# Changing a nanobody against an Hpt domain, one residue at a time

The target is an Hpt domain-containing protein from Rhodobacterales.

Target sequence: MEQGVDTSGAAKLEAGFAKLRERFVEGLEEREEEFLNLLEVLNDPAQTEASADGIRAHAHKLHGLSGTLGYARLGSLAAQLEHHIDLILAGPRPLETGFLTELLDALLDEIQNILDDA

Starting nanobody, numbered sequentially along the chain: QVQLQESGGGLVQAGGSLRLSCAASGSSISDATVGWYRQAPGKQRELVAVILGERPVYADSVKGRFTISRDNAKNTVYLQMDSLRPEDTAVYYCNAIAPDPNSTEYWGQGTQVTVSS

This is the structural model for those sequences.
């Protein structure tokens, strides 16, 4: 009994990724809101470090999902944001949050671009 | 695999200009996020500018003086540095985060910029 290349398996795998991408896009509004909530307290000195660490953690999750699901620009930006936050958390206090804010704004714009195209 | 090579550093007087280049080989970086970092003696490395597609983002300390740009035909990212100050003295590093599922990170070897007063 000879088994040829099973193109139905490849089609099923692609359909599965398409559903994951759809769910990912549907969830982007909630992710955007989470980032905005953290941004809101970023410049409160008592909350700055916890806010930055929270943004880093959300960027980390977004990076992992975005790259895998084919949202490469979003994923690369999330990785740069995460990397920047790692650097400032390891550096002196008070934290410089200006560049973090600009990178996050760019990330939120990319999220909105994806939502607008959906 | 991507390899990055910086060039364009050197010694310049305050108020002068330099243009750094980050040339990529191996694969295209046209969809990559490319950043310029710098590290001054005794200080931590800092992100100076990032280009996301065609969208630039800058640190406050360099806004209005530095311009990041991309030439996809040459697979190269530039940092035009104008109105240089002694505080800009550092080794400048190019970084690219590839648009693959692993977001592979690549670094150049660095190029020295020295701004004399």

All structures and effects on binding here are a model's predictions, presumably reasonable, but none is measured.

## G53Y in CDR2

The binder's G53 only grazes target R73. With tyrosine there, computed binding stays about level, so the starting sequence remains the working design. The ring lies against R73, but the salt bridge from binder K63 to target E102 disappears, perhaps cancelling any benefit.

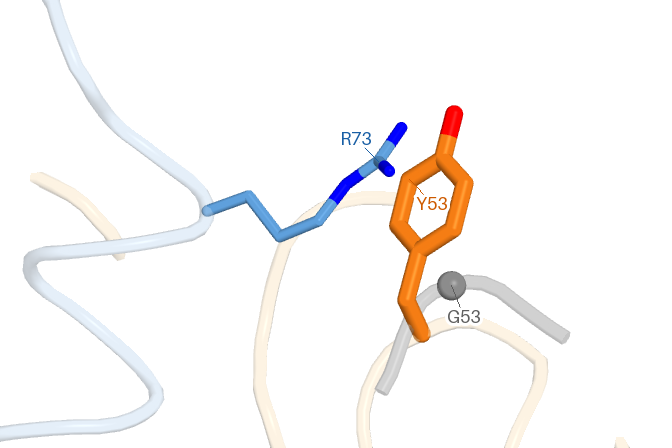
G53Y is shown near target R73, with the old side chain gray, the new one orange and target residues blue. Only one of the repeated predictions is pictured each time, with dashes for its possible hydrogen bonds; the discussion ignores those that don't recur across predictions.

## E105M in CDR3

Binder E105 sits at the edge of target H83. The methionine version is predicted to bind better and becomes the working design. M105 and binder W107 both settle against H83, and binder Q44 gains a hydrogen bond to the backbone of target L87. A flexible, nonpolar side chain probably covers the histidine ring more readily than a charged one that prefers water.

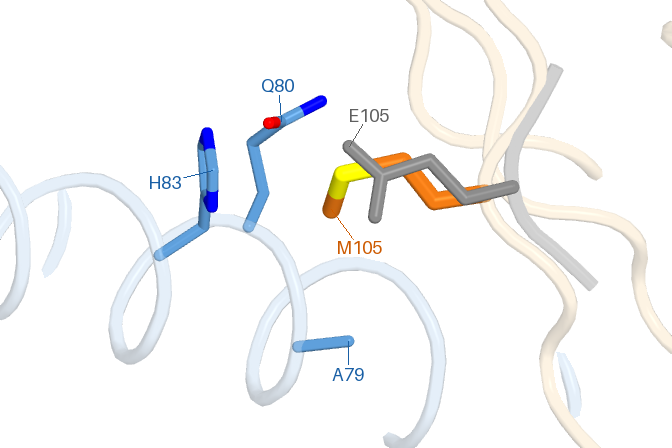
E105M is shown with target A79, Q80 and H83.

## N102Y in CDR3

Binder N102 brushes target H63. Tyrosine brings a predicted gain and is carried forward alongside M105. Y102 has no lasting target contact, so the cause is unclear. It may act indirectly, since binder E46 now forms a salt bridge with target R93.

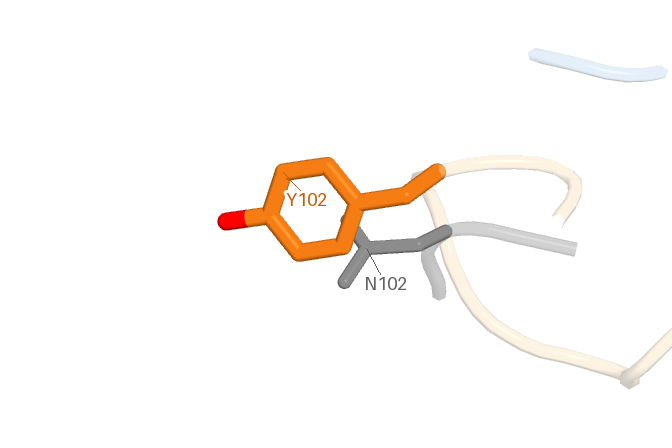
N102Y is shown with no target residue in range.

## E54D in CDR2

Binder E54 makes no consistent contact with the target. Shortening it to aspartate scores level with the working design and is not kept. D54 also stays clear of the target and retains the charge, which likely explains the indifference.

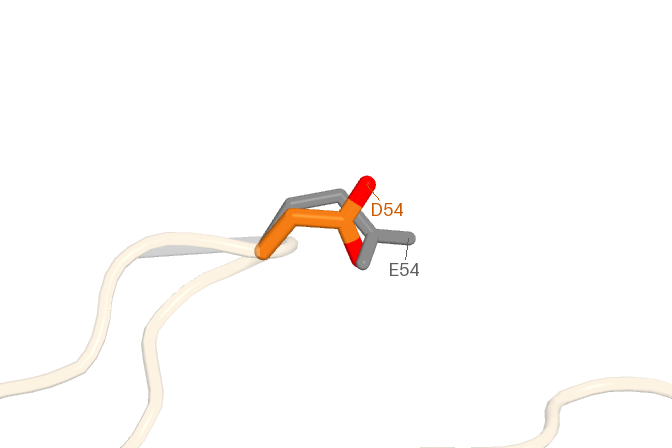
E54D appears without any nearby target residue.

## D31F in CDR1

Binder D31 lightly touches target R73 and S76. The predicted effect of phenylalanine is neutral, and aspartate stays. F31 only skims the same pair, suggesting that the ring finds little surface to bury.

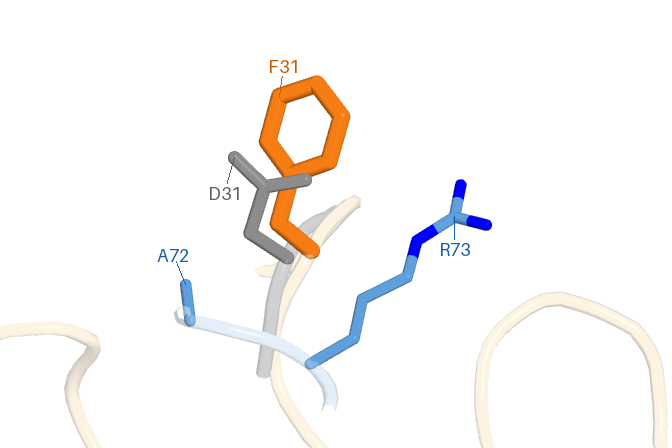
D31F is shown beside target A72 and R73.

## R55G in CDR2

Binder R55 rests on target A106 and forms a salt bridge with target D109. With glycine, computed binding goes down sharply, and the change is dropped. The model no longer places the nanobody with confidence. Losing both the charge pair and the packing, while loosening the loop, plausibly removes an anchor.

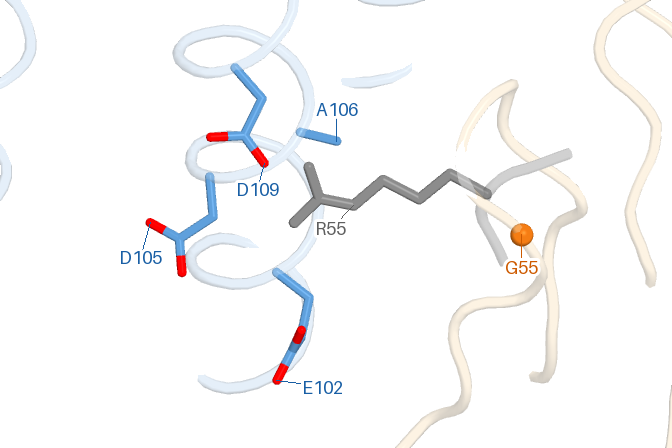
R55G is shown with target E102, D105, A106 and D109.

## V50L in CDR2

Binder V50 makes glancing contact with target Q80 and L103. The leucine design scores far below the working design and is set aside. L50 presses on Q80, while binder T33 loses its hydrogen bonds to target S76 and L77. One extra carbon may be enough to shift the neighboring contacts.

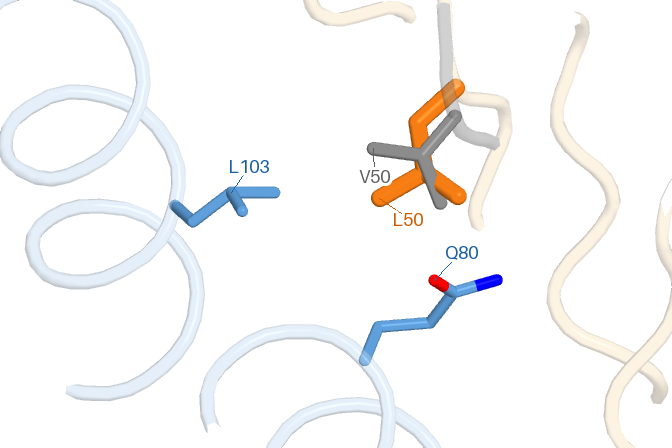
V50L is shown with target Q80 and L103.

## V57Y in CDR2

Binder V57 nestles against target F99, E102 and L103. Tyrosine causes a large predicted loss, so valine stays. Y57 keeps F99 and reaches target A106, but gives up E102 and L103, and binder T33 loses its hold on target L77. The ring seems too bulky to sit where valine does.

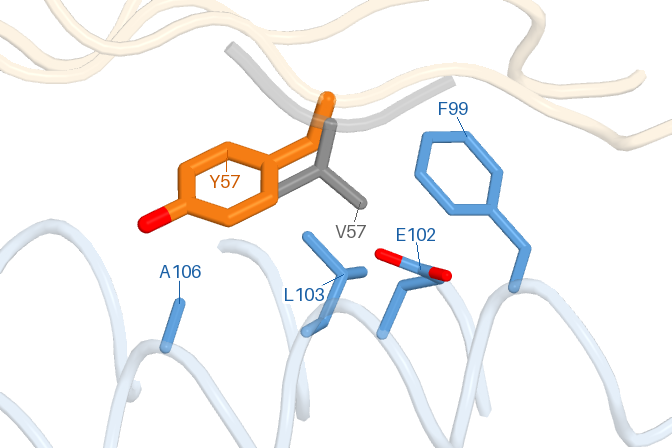
V57Y appears among target F99, E102, L103 and A106.

## D100S in CDR3

Binder D100 has no stable partner on the target. The serine design is predicted to bind much worse and is discarded. S100 meets target G67, but the salt bridge from binder E46 to target R93 goes, as does binder T33's packing on target L77. Aspartate might help shape CDR3, though the contacts do not establish this.

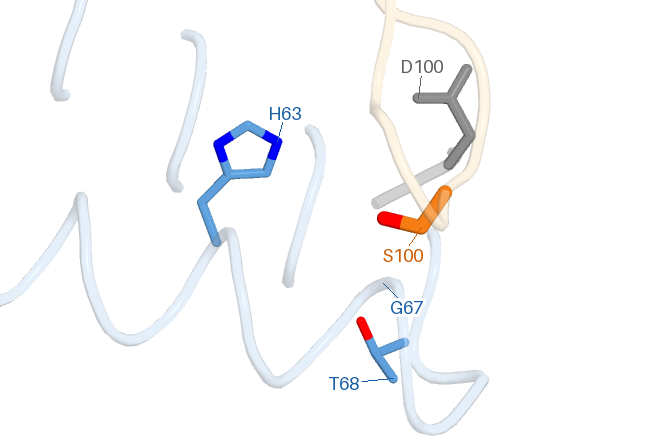
D100S is shown with target H63, G67 and T68.

## Y102F in CDR3

Binder Y102 holds no regular contact with the target. Removing its hydroxyl leaves computed binding essentially unchanged, and tyrosine is retained. F102 merely grazes target H63. The earlier gain over asparagine therefore seems not to depend on the hydroxyl.

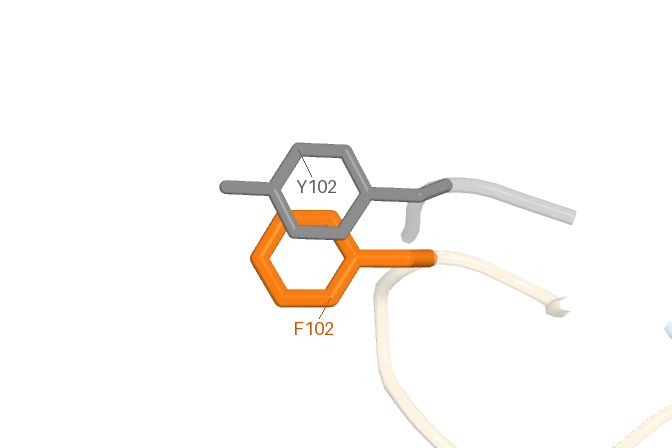
Y102F is shown with no target residue in range.

## V34P in CDR1

Binder V34 just reaches target Q80. Proline has a strongly negative predicted effect and is rejected. P34 has no steady target contact, and its neighbor T33 loses two hydrogen bonds, to target S76 and L77. Proline lacks a backbone NH and restricts backbone angles, so it probably distorts this strand.

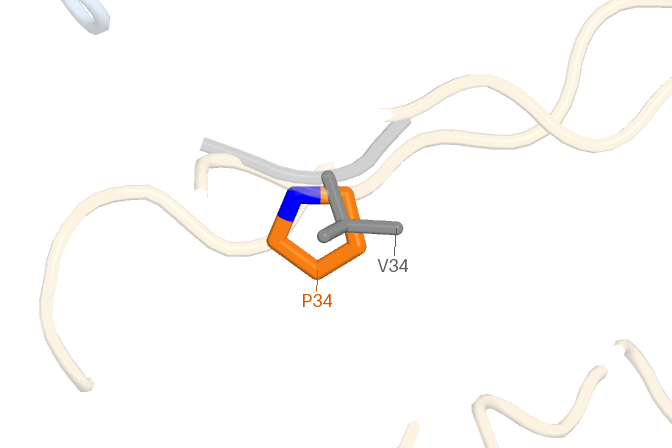
V34P appears without any nearby target residue.

## L52P in CDR2

Binder L52 lies against target R73 and L77. With proline, the design scores far below the working design, which keeps leucine. P52 holds only L77, binder R55 slips off target A106, and binder D60 comes close to the like-charged target E102. Shorter reach and a constrained backbone could both contribute.

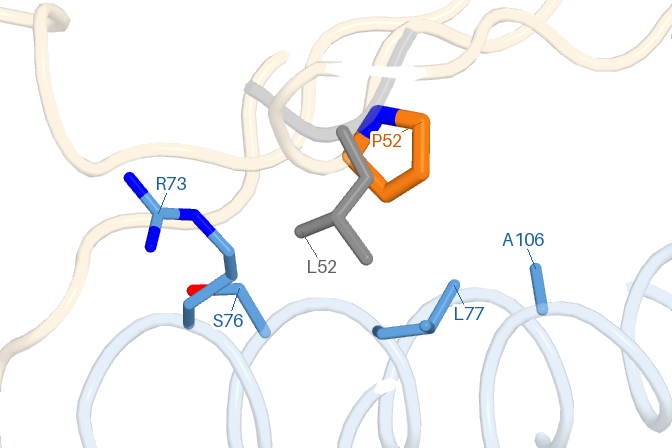
L52P is shown with target R73, S76, L77 and A106.

## T33N in CDR1

Binder T33 packs against target S76, L77 and Q80, and hydrogen-bonds to the first two. With asparagine, computed binding goes up, and this becomes the working design, still carrying Y102 and M105.

N33 makes just a hydrogen bond to the backbone of S76, and binder E46 loses its salt bridge to target R93. Meanwhile binder V50 gains target F99, and binder L52 trades target R73 for Q80 and L103. Better seating of these nonpolar side chains may outweigh the lost polar contacts.

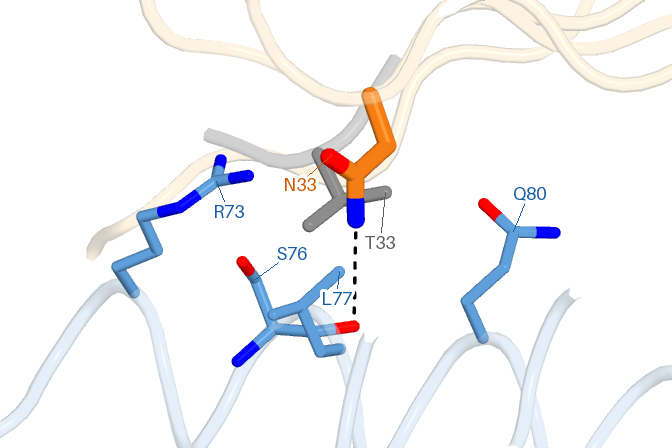
T33N is shown with target R73, S76, L77 and Q80.

## L52S in CDR2

Binder L52 now spans target L77, Q80 and L103. Serine gives a large predicted loss and is not adopted. S52 reaches only L77, and added packing by binder N33, V50 and V57 does not compensate. Like proline, serine is probably too short to cover this largely nonpolar patch.

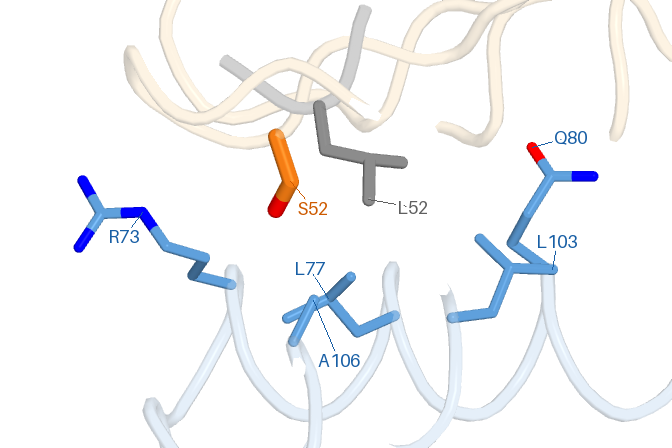
L52S appears with target R73, L77, Q80, L103 and A106.

## Y58H in CDR2

Binder Y58 lies at the fringe of target F99. Histidine scores about the same, leaving the working design as it is. H58 touches F99 just as lightly, so the choice between these rings appears to matter little.

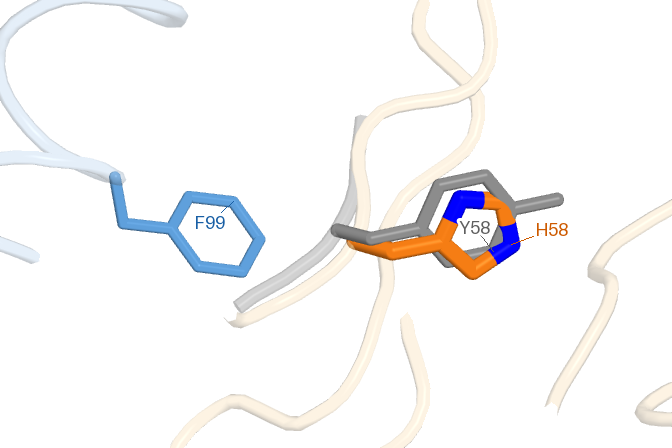
Y58H is shown beside target F99.

## A59G in CDR2

Binder A59 sets its methyl group against target F99. Glycine produces no clear predicted change, and alanine stays. The contact weakens, but binder L47, V50 and V57 also cover F99, which may make the methyl dispensable.

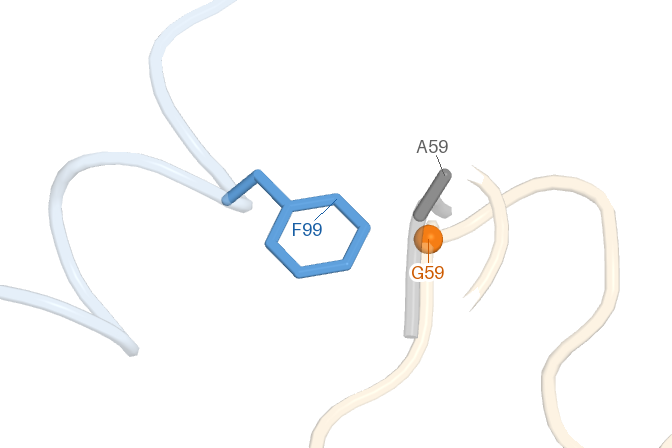
A59G is shown beside target F99.

## V50E in CDR2

In the working design, binder V50 leans on target F99. The glutamate version is predicted to bind far worse and is dropped. No reliable placement of the nanobody emerges. Burying a charge beside phenylalanine is likely costly, and since leucine also fares poorly, the position seems to need a compact side chain.

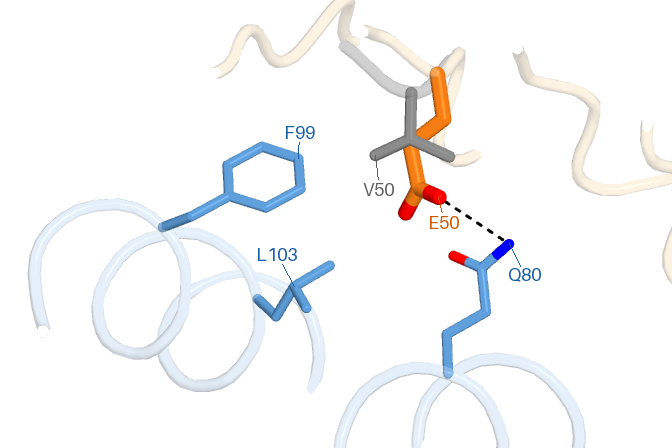
V50E is shown with target Q80, F99 and L103.

## L52R in CDR2

Binder L52 bridges target L77, Q80 and L103. Arginine sends computed binding steeply down, so leucine remains. The model cannot settle on a convincing complex, plausibly because a long, charged side chain suits a site between two leucines poorly. Together with proline and serine, this points to a need for nonpolar bulk.

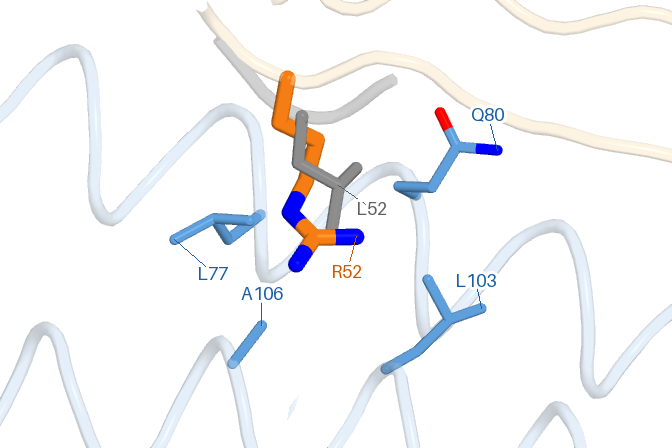
L52R appears with target L77, Q80, L103 and A106.

## The resulting design and what the target favors

The best design combines T33N, N102Y and E105M. It scores far above the start, with a confidently predicted interface.

Its sequence is: QVQLQESGGGLVQAGGSLRLSCAASGSSISDANVGWYRQAPGKQRELVAVILGERPVYADSVKGRFTISRDNAKNTVYLQMDSLRPEDTAVYYCNAIAPDPYSTMYWGQGTQVTVSS

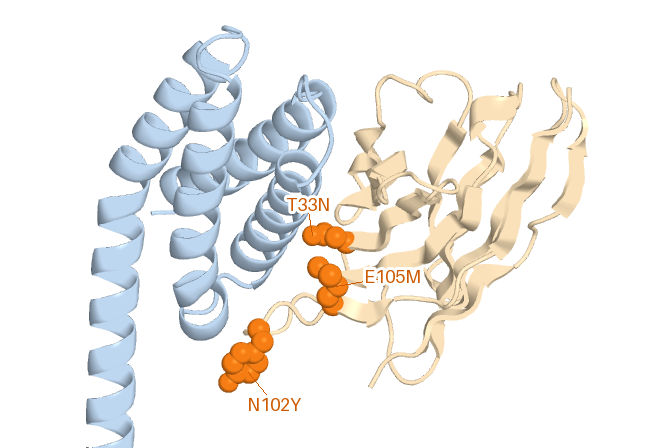
The whole final complex shows the target in pale blue, the binder in pale orange and the side chains that differ from the start as orange spheres.

The predictions favor nonpolar side chains of well-matched size against the target's helices around L77, Q80, F99 and L103. On the binder, that means leucine at 52 and compact valines at 50 and 57. Binder R55, paired with target D109, appears to be an important anchor.

They also favor methionine over glutamate at binder 105, against target H83, and asparagine over threonine at 33, bonded to the backbone of target S76. An aromatic ring at binder 102 and aspartate at 100 are preferred for reasons the contacts leave open. Binder Y37 on target H83 and L87, L47 on target H84 and F99, and I97 on target S76, A79 and Q80 also carry the modelled interface, though none is varied here.

Binder positions 31, 53, 54, 58 and 59 tolerate the changes tried, without predicted benefit. The predictions argue against extra bulk at 50 or 57, charge at 50 or 52, a small residue at 52, proline at 34 or 52, and removing the arginine at 55.